The target is a tail assembly chaperone.

Target sequence: MKKAKFDENGFPAAFYDTNAYDDPSAVIPPDAVEITDEQWMACLTNPRGWKWENGGLVKYTPPPPAPVFPQLSARQFWQAAFAIGVKEEDLIADIANKDSPFYIADDKDRESVLIDISKATSFTRDYKLLKKMAEVYKIPDEQLDTLWNWAATI

Starting minibinder: SEKERYVKEIIKRLQSFYKRHEKDIEELKKGGTAYEVRFLKRRAKIYLEFVENFMEDFDFKELEELKEGFKDLIEELDELEVEAEAIEAN

Folding the sequences together gives this model.
Amino acid sequence: MKKAKFDENGFPAAFYDTNAYDDPSAVIPPDAVEITDEQWMACLTNPRGWKWENGGLVKYTPPPPAPVFPQLSARQFWQAAFAIGVKEEDLIADIANKDSPFYIADDKDRESVLIDISKATSFTRDYKLLKKMAEVYKIPDEQLDTLWNWAATI
Amino acid sequence: SEKERYVKEIIKRLQSFYKRHEKDIEELKKGGTAYEVRFLKRRAKIYLEFVENFMEDFDFKELEELKEGFKDLIEELDELEVEAEAIEAN
């Protein structure tokens, strides 16, 4: 009889054969489940490719890795902004203007953005000002990703 | 060359932005404020400037078309701005 223990995430953690022990109850944990010989072999050969879910063994495909974007220098960042119709001086005025779609009402957030614009030497892809620019200009993430990667080459 | 491939991708993006501006202008004709018109006009002028800078290094027919297209949009936005300002002055 083949048994396997699965961890709290459902991955195979330990394998047992009751015929290998003089006293199986002393060795095999009570939360180990009976599996078929086919399942036992599948888990042994690829333990990270299977999960125990809903009383059964299912094939597991790891999620794709998150995209990695380089940091941009301030020059590269403002070149990317230029390519989407944004200049630094206009943005500075807009974030303080209640009529602007770029208006930042929270005093702390607004001051942080003003400091970043004037003092930052580099920017990351997840910078919140960039998210606001994409919202206002209705730029899909795919197009923004393309611009970012292009700016990294200049 | 690979440089030309990058330029062609950027041109496709600029063409998409141009079409977005055409759509936004049609929405502004339905009742846009003078501020909204000025905001879109400022953006169109920046795109025109970007295209003109890009053309200094690259000779693509699509860039000439974008240049003339954005010039036409700016003229249309100039007219809309005058109309919107006249309404708001009353």

All structures here are computer models, and every effect on binding is predicted from them rather than measured.

## Round 1: E49I

With E49I in place, the target is predicted to be engaged far worse than by the starting design, which remains the parent sequence. Glu49, on binder helix 2, lies against target Phe82 and forms a salt bridge with target Lys87. Isoleucine cannot pair with a lysine, which is the likely problem, though the variant has no reliable pose to inspect.

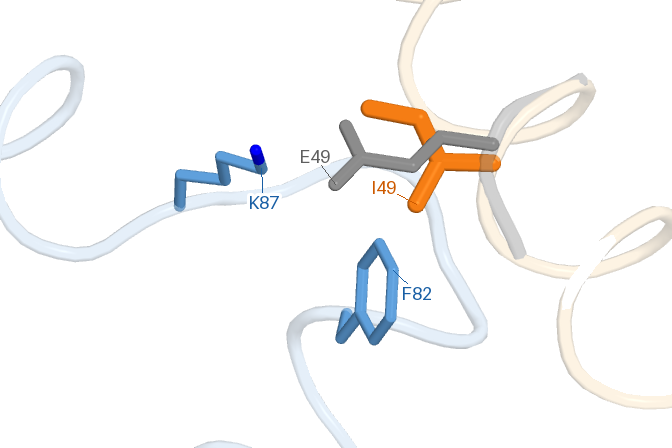
E49I laid onto the parent's pose, with the old side chain in gray, the new one in orange, and target Phe82 and Lys87 in blue. Only one of the repeated predictions is pictured each time, with dashes for its possible hydrogen bonds; the text goes by what most predictions agree on, which may be fewer bonds.

## Round 2: Y35H

Following Y35H, the binder is expected to bind less tightly than the parent sequence. Tyr35, on binder helix 2, rests on a target loop at Asp99 and Ser100. Histidine's smaller ring may cover that loop less well, but its placement is uncertain. Tyrosine stays.

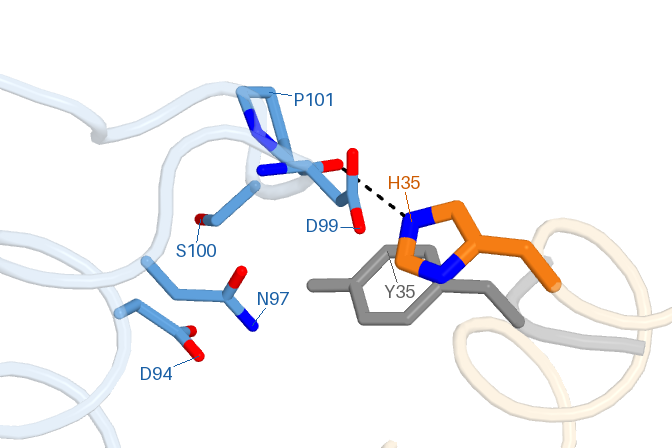
Y35H beside target Asp94, Asn97, Asp99, Ser100 and Pro101.

## Round 3: F50S

Carrying F50S, the binder is predicted to attach about as firmly as the parent sequence. Phe50, on binder helix 2, touches target Phe82, Ala83 and Trp150, while serine reaches only Phe82. Elsewhere, binder Ile10 picks up target Ala83, binder Tyr35 gains a hydrogen bond to target Asp94, and binder Phe17 leaves target Ile84. The gains may offset the lost packing, but the substitution is not kept.

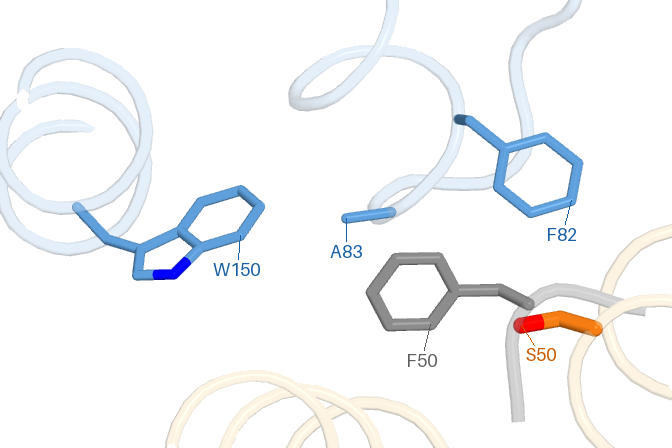
F50S with target Phe82, Ala83 and Trp150.

## Round 4: F17L/F50M

With F17L/F50M in place, modelled engagement is far worse, and the parent sequence stands. Phe17, on binder helix 1, normally sits against target Ile84 and Ile139, while binder Phe50 meets the patch around target Phe82. Both replacements are hydrophobic but lack a flat ring, so shape may matter. No dependable pose emerges, and this round cannot separate the two effects.

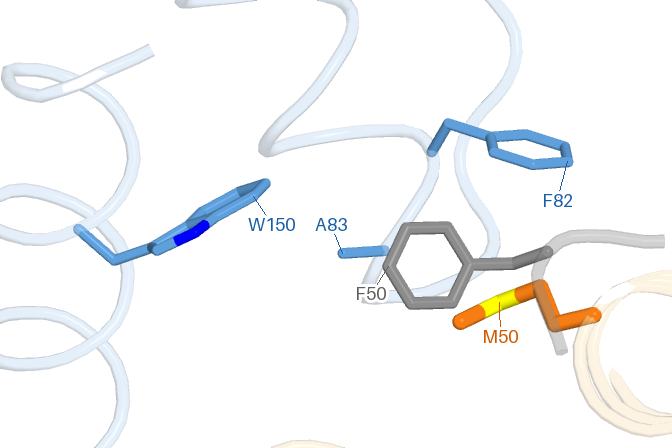
The F50M substitution with target Phe82, Ala83 and Trp150.

## Round 5: E49D

Following E49D, predicted binding is much less tight, so glutamate stays. Aspartate keeps the negative charge but is one methylene shorter. The variant cannot be placed with confidence, but taken with E49I, the result suggests that the binder needs both charge and reach to pair with target Lys87 while lying against target Phe82.

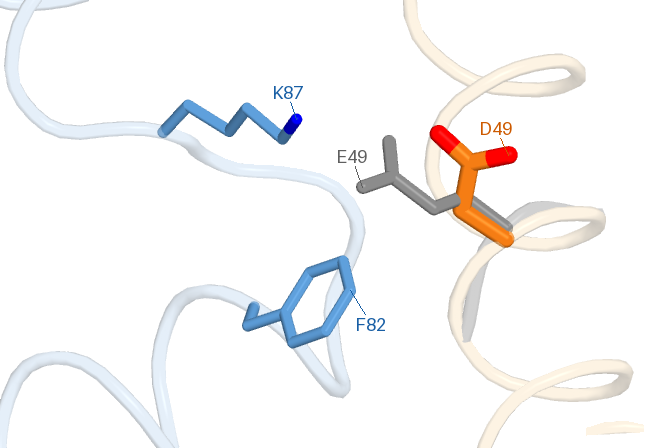
E49D laid onto the parent's pose, with target Phe82 and Lys87.

## Round 6: E22K/R43W

Carrying E22K/R43W, the binder is expected to attach far less firmly, and the pair is dropped. Glu22, on binder helix 1, has no lasting contact with the target. Arg43, on helix 2, hydrogen-bonds to the backbone of target Ile84 and leans on target Gly85 and Tyr137. A bulky indole in that spot is the more plausible culprit, although with paired substitutions and an unresolved pose this is only an inference.

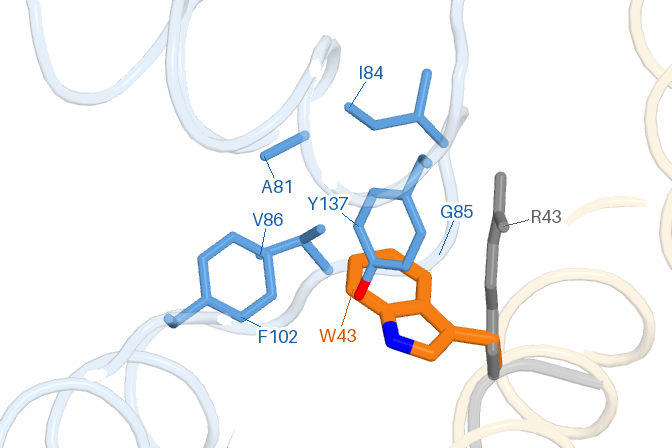
R43W laid onto the parent's pose, among target Ala81, Ile84, Gly85, Val86, Phe102 and Tyr137.

## Round 7: R43Q

With R43Q in place, the target is predicted to be engaged worse than by the parent sequence. Glutamine can donate a hydrogen bond, but it is neutral and may be too short to span the target's Ile84 backbone and Tyr137 as arginine does. There is no trustworthy pose to confirm this. Binder Arg43 is retained.

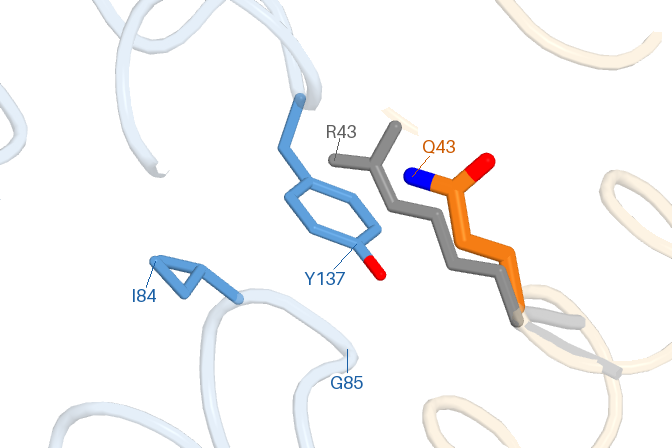
R43Q with target Ile84, Gly85 and Tyr137.

## Round 8: E49K

Following E49K, the binder is computed to bind far less tightly, and the parent sequence is unchanged. Reversing the charge would turn the salt bridge with target Lys87 into a repulsion. The bound arrangement is again unclear, but hydrophobic, shorter and positive replacements all point to a specific preference for glutamate.

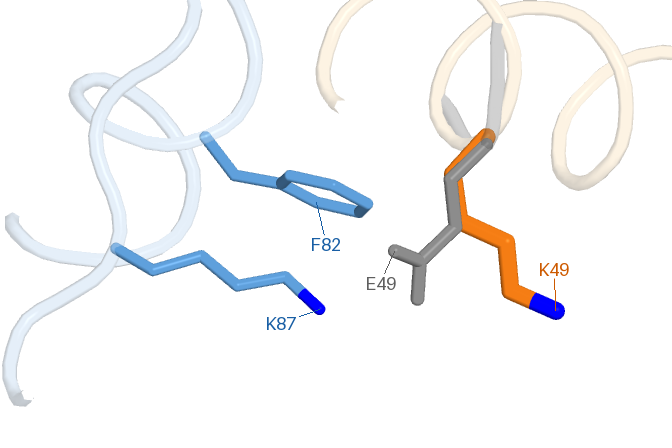
E49K laid onto the parent's pose, with target Phe82 and Lys87.

## Round 9: I46N

Carrying I46N, the binder is predicted to attach much more firmly, and this becomes the parent sequence. Ile46, on binder helix 2, offers only nonpolar contact to target Phe82, Gly85 and Lys87. Asparagine stays against Gly85 and Lys87 and adds hydrogen bonds to the Gly85 backbone and to target Asp90. The likely lesson is that this loop and the neighboring helix present polar groups that an amide can satisfy and a hydrocarbon of similar size cannot.

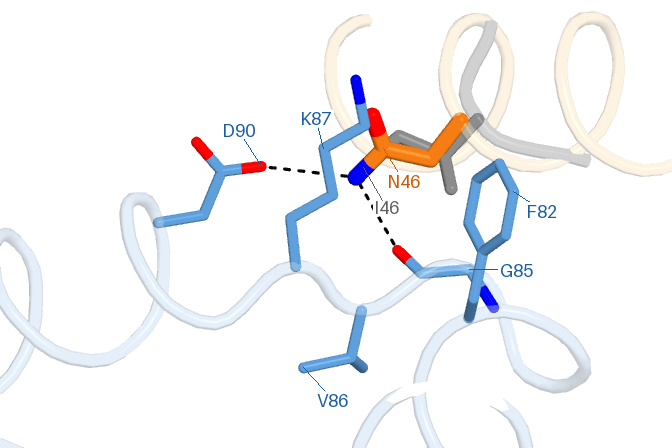
I46N with target Phe82, Gly85, Val86, Lys87 and Asp90.

## Round 10: R13V

With R13V in place, predicted engagement improves, and the substitution joins I46N in the parent sequence. Arg13, on binder helix 1, touches only target Gln143, whereas valine also nestles against Thr146 and Leu147. A compact hydrophobe seems to fit this helical target surface better. Nearby, binder Ser16 gains a hydrogen bond to target Gln143, and binder Phe17 reaches target Leu147. On binder helix 2, Phe39 picks up target Phe102, although Arg43 loses its bond to the target Ile84 backbone and its contact with Gly85.

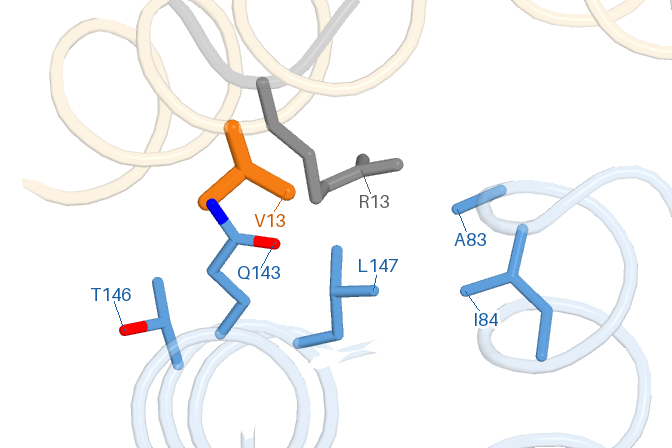
R13V with target Ala83, Ile84, Gln143, Thr146 and Leu147.

## Round 11: R20W

Following R20W, the binder is expected to bind less tightly, so arginine stays. Arg20, on binder helix 1, lies against target Lys138 despite their like charges. Tryptophan removes the charge but finds no stable contact, so the lost packing apparently outweighs any relief from repulsion.

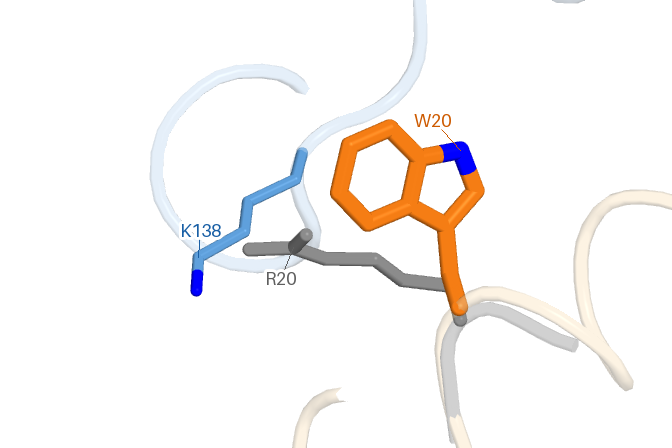
R20W beside target Lys138.

## Round 12: R42E

Carrying R42E, the binder is modelled as attaching far less firmly, and the variant is set aside. Arg42, on binder helix 2, forms salt bridges with target Asp90 and Asp94. Glutamate holds no steady contact and is probably repelled by this acidic patch. The hydrogen bond from binder Asn46 to target Asp90 disappears as well.

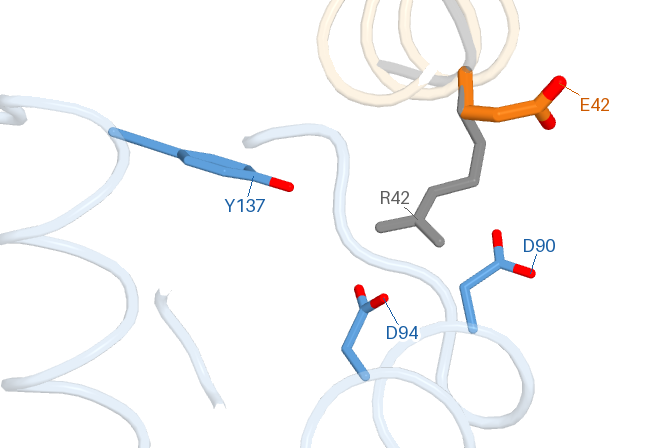
R42E with target Asp90, Asp94 and Tyr137.

## Round 13: F50M

With F50M in place, now without F17L, predicted engagement is far worse than for the parent sequence, which stays. Methionine touches target Phe82, Ala83 and Trp150, just as phenylalanine does. Binder Asn46 gains contact with target Phe82 but loses its hydrogen bond to target Asp90, which may contribute. The contacts do not fully explain so large a drop, given that serine is tolerated in the starting background.

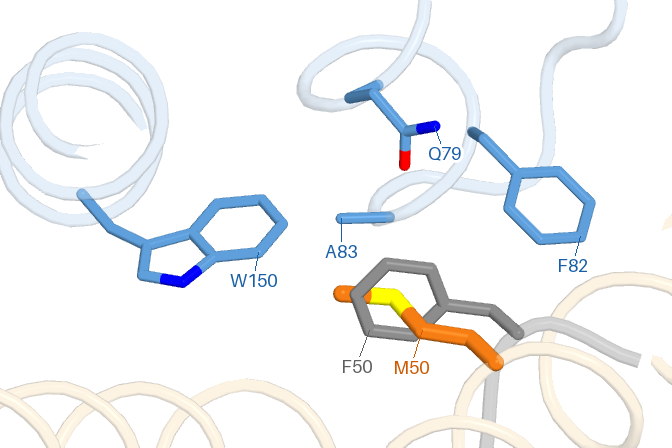
F50M with target Gln79, Phe82, Ala83 and Trp150.

## Round 14: N46S

Following N46S, computed binding is less tight, and asparagine is kept. Serine still touches target Gly85, but loses the contact with target Lys87 and the hydrogen bonds to the Gly85 backbone and Asp90. Polarity alone seems insufficient here, and the longer amide is probably what reaches those partners.

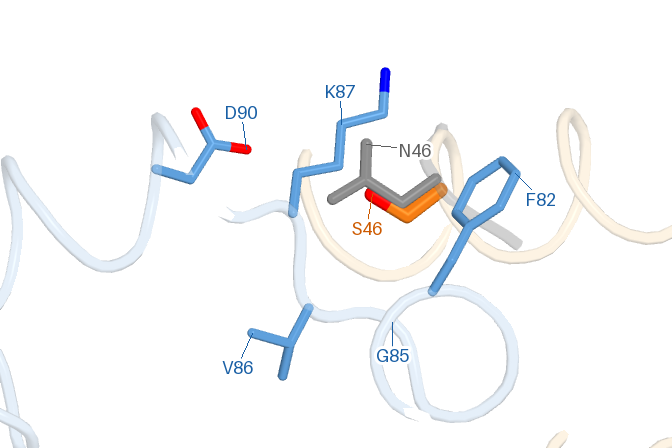
N46S with target Phe82, Gly85, Val86, Lys87 and Asp90.

## Round 15: F50P

Carrying F50P, the binder is predicted to attach far less firmly, so the parent sequence holds. Proline keeps target Ala83 but loses Phe82 and Trp150. Contacts along binder helix 1 also shift: Glu9 meets target Thr146, Val13 trades Thr146 for target Ile84, Ser16 loses its bond to target Gln143, and Phe17 leaves target Leu147. Serine sheds packing here at no clear cost, so proline's tendency to distort a helix may be the added burden.

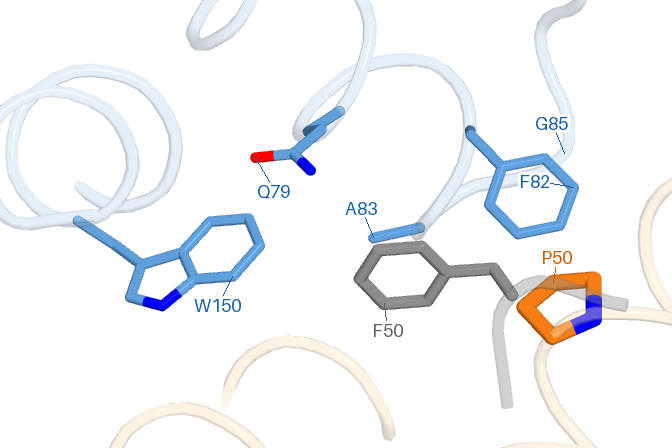
F50P with target Gln79, Phe82, Ala83, Gly85 and Trp150.

## Round 16: I10V

With I10V in place, the target is predicted to be engaged better, and valine enters the parent sequence. At this position on binder helix 1, both side chains sit against target Leu147 and Trp150. Losing one carbon may ease the fit, but the unchanged contacts do not explain the gain.

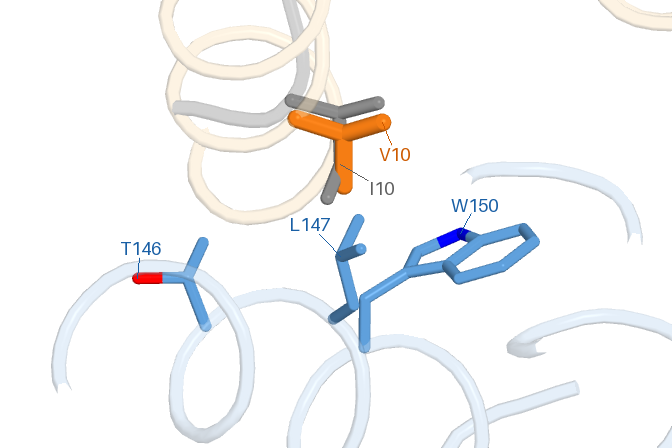
I10V with target Thr146, Leu147 and Trp150.

## Round 17: F17K/Y47Q

Following F17K/Y47Q, the binder is expected to bind more tightly, and both substitutions are carried forward. Binder Phe17 lies against target Ile84, Ile139 and Leu147. Lysine keeps only Ile139 but hydrogen-bonds to the backbone of target Lys138. On binder helix 2, Gln47 retains the tyrosine's packing against target Ile84 and Gly85, gives up packing against Ala83, and moves its hydrogen bond from the Ile84 backbone to that of Ala83.

Binder Asp24 also gains a salt bridge with target Lys138, and binder Arg43 recovers its bond to target Ile84. Binder Arg20 loses a hydrogen bond to the Lys138 backbone and sits near that residue's positive charge. Flexible polar side chains may suit these accessible backbone groups, but neither substitution can be credited alone.

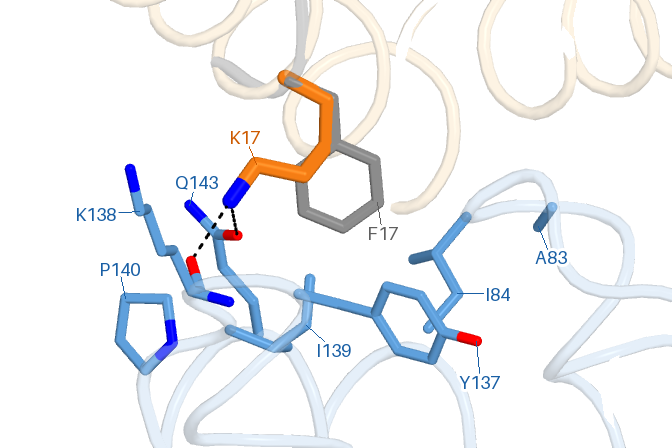
F17K with target Ala83, Ile84, Tyr137, Lys138, Ile139, Pro140 and Gln143.

## Round 18: E9R/V10A

Carrying E9R/V10A, the binder is predicted to attach much less firmly, and neither substitution is kept. On binder helix 1, Glu9 only grazes target Thr146, while Arg9 lies on target Trp150. Binder Ala10 keeps Trp150 but loses valine's contact with target Leu147. Binder Tyr6 slides from target Asn149 and Thr153 to Ile154, and binder Val13 loses target Gln143. New contacts from binder Lys17 to target Ile84 and binder Tyr35 to target Pro101 apparently do not compensate. Alanine may be too small, though the arginine could also be responsible.

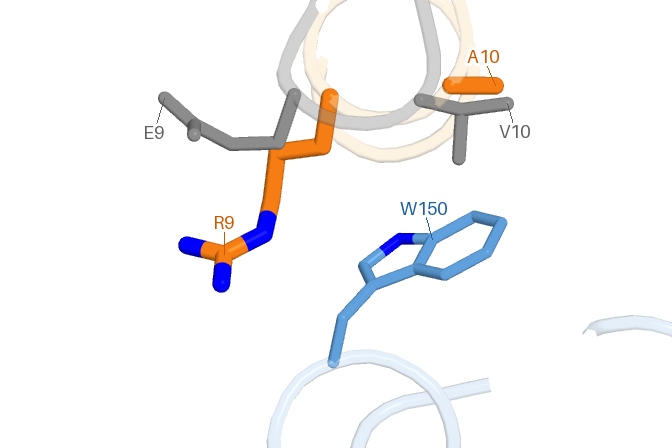
E9R/V10A beside target Trp150, with the parent binder laid onto the new pose.

## What this target wants from a binder

The best design of the series carries I10V/R13V/F17K/I46N/Y47Q. It is predicted to bind far better than the start, and its interface is modelled with confidence.

Final sequence: SEKERYVKEVIKVLQSKYKRHEKDIEELKKGGTAYEVRFLKRRAKNQLEFVENFMEDFDFKELEELKEGFKDLIEELDELEVEAEAIEAN

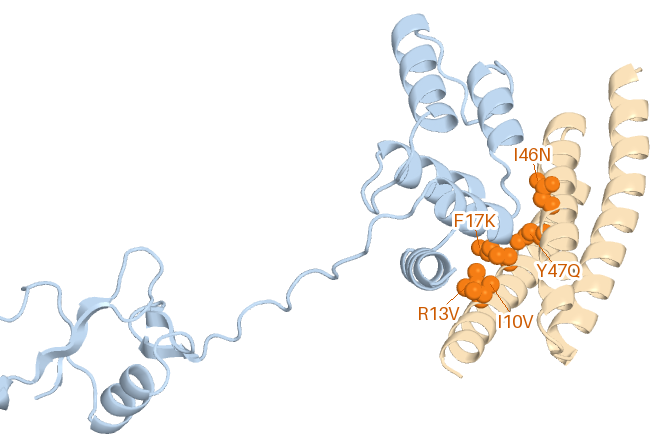
The whole final complex, with the target in pale blue, the binder in pale orange, and side chains that differ from the start as orange spheres.

On binder helix 1, the predictions favor compact hydrophobes, Val10 and Val13, against the target helix bearing Gln143, Leu147 and Trp150. Binder Tyr6 and Phe54 also cover that tryptophan, and binder Ser16 bonds to Gln143.

On binder helix 2, they favor polar side chains of matching charge and length: Arg42 for target Asp90 and Asp94, Arg43 for the target backbone at Ile84 and Tyr137, and Glu49 for target Lys87. Binder Asn46, linking target Gly85 and Asp90, gives the largest predicted gain. Binder Lys17 and Gln47 are favored as a pair, each bonding to target backbone. Binder Tyr35 and Phe50 are best left aromatic, although serine at 50 is tolerated in the starting design.

The predictions argue against reversing the binder's charge at 42 or 49, shortening Arg43, Asn46 or Glu49, and placing isoleucine at 49, tryptophan at 20, or methionine or proline at 50. Tryptophan at 43 and alanine at 10 also look unfavorable, though each is seen only alongside another substitution.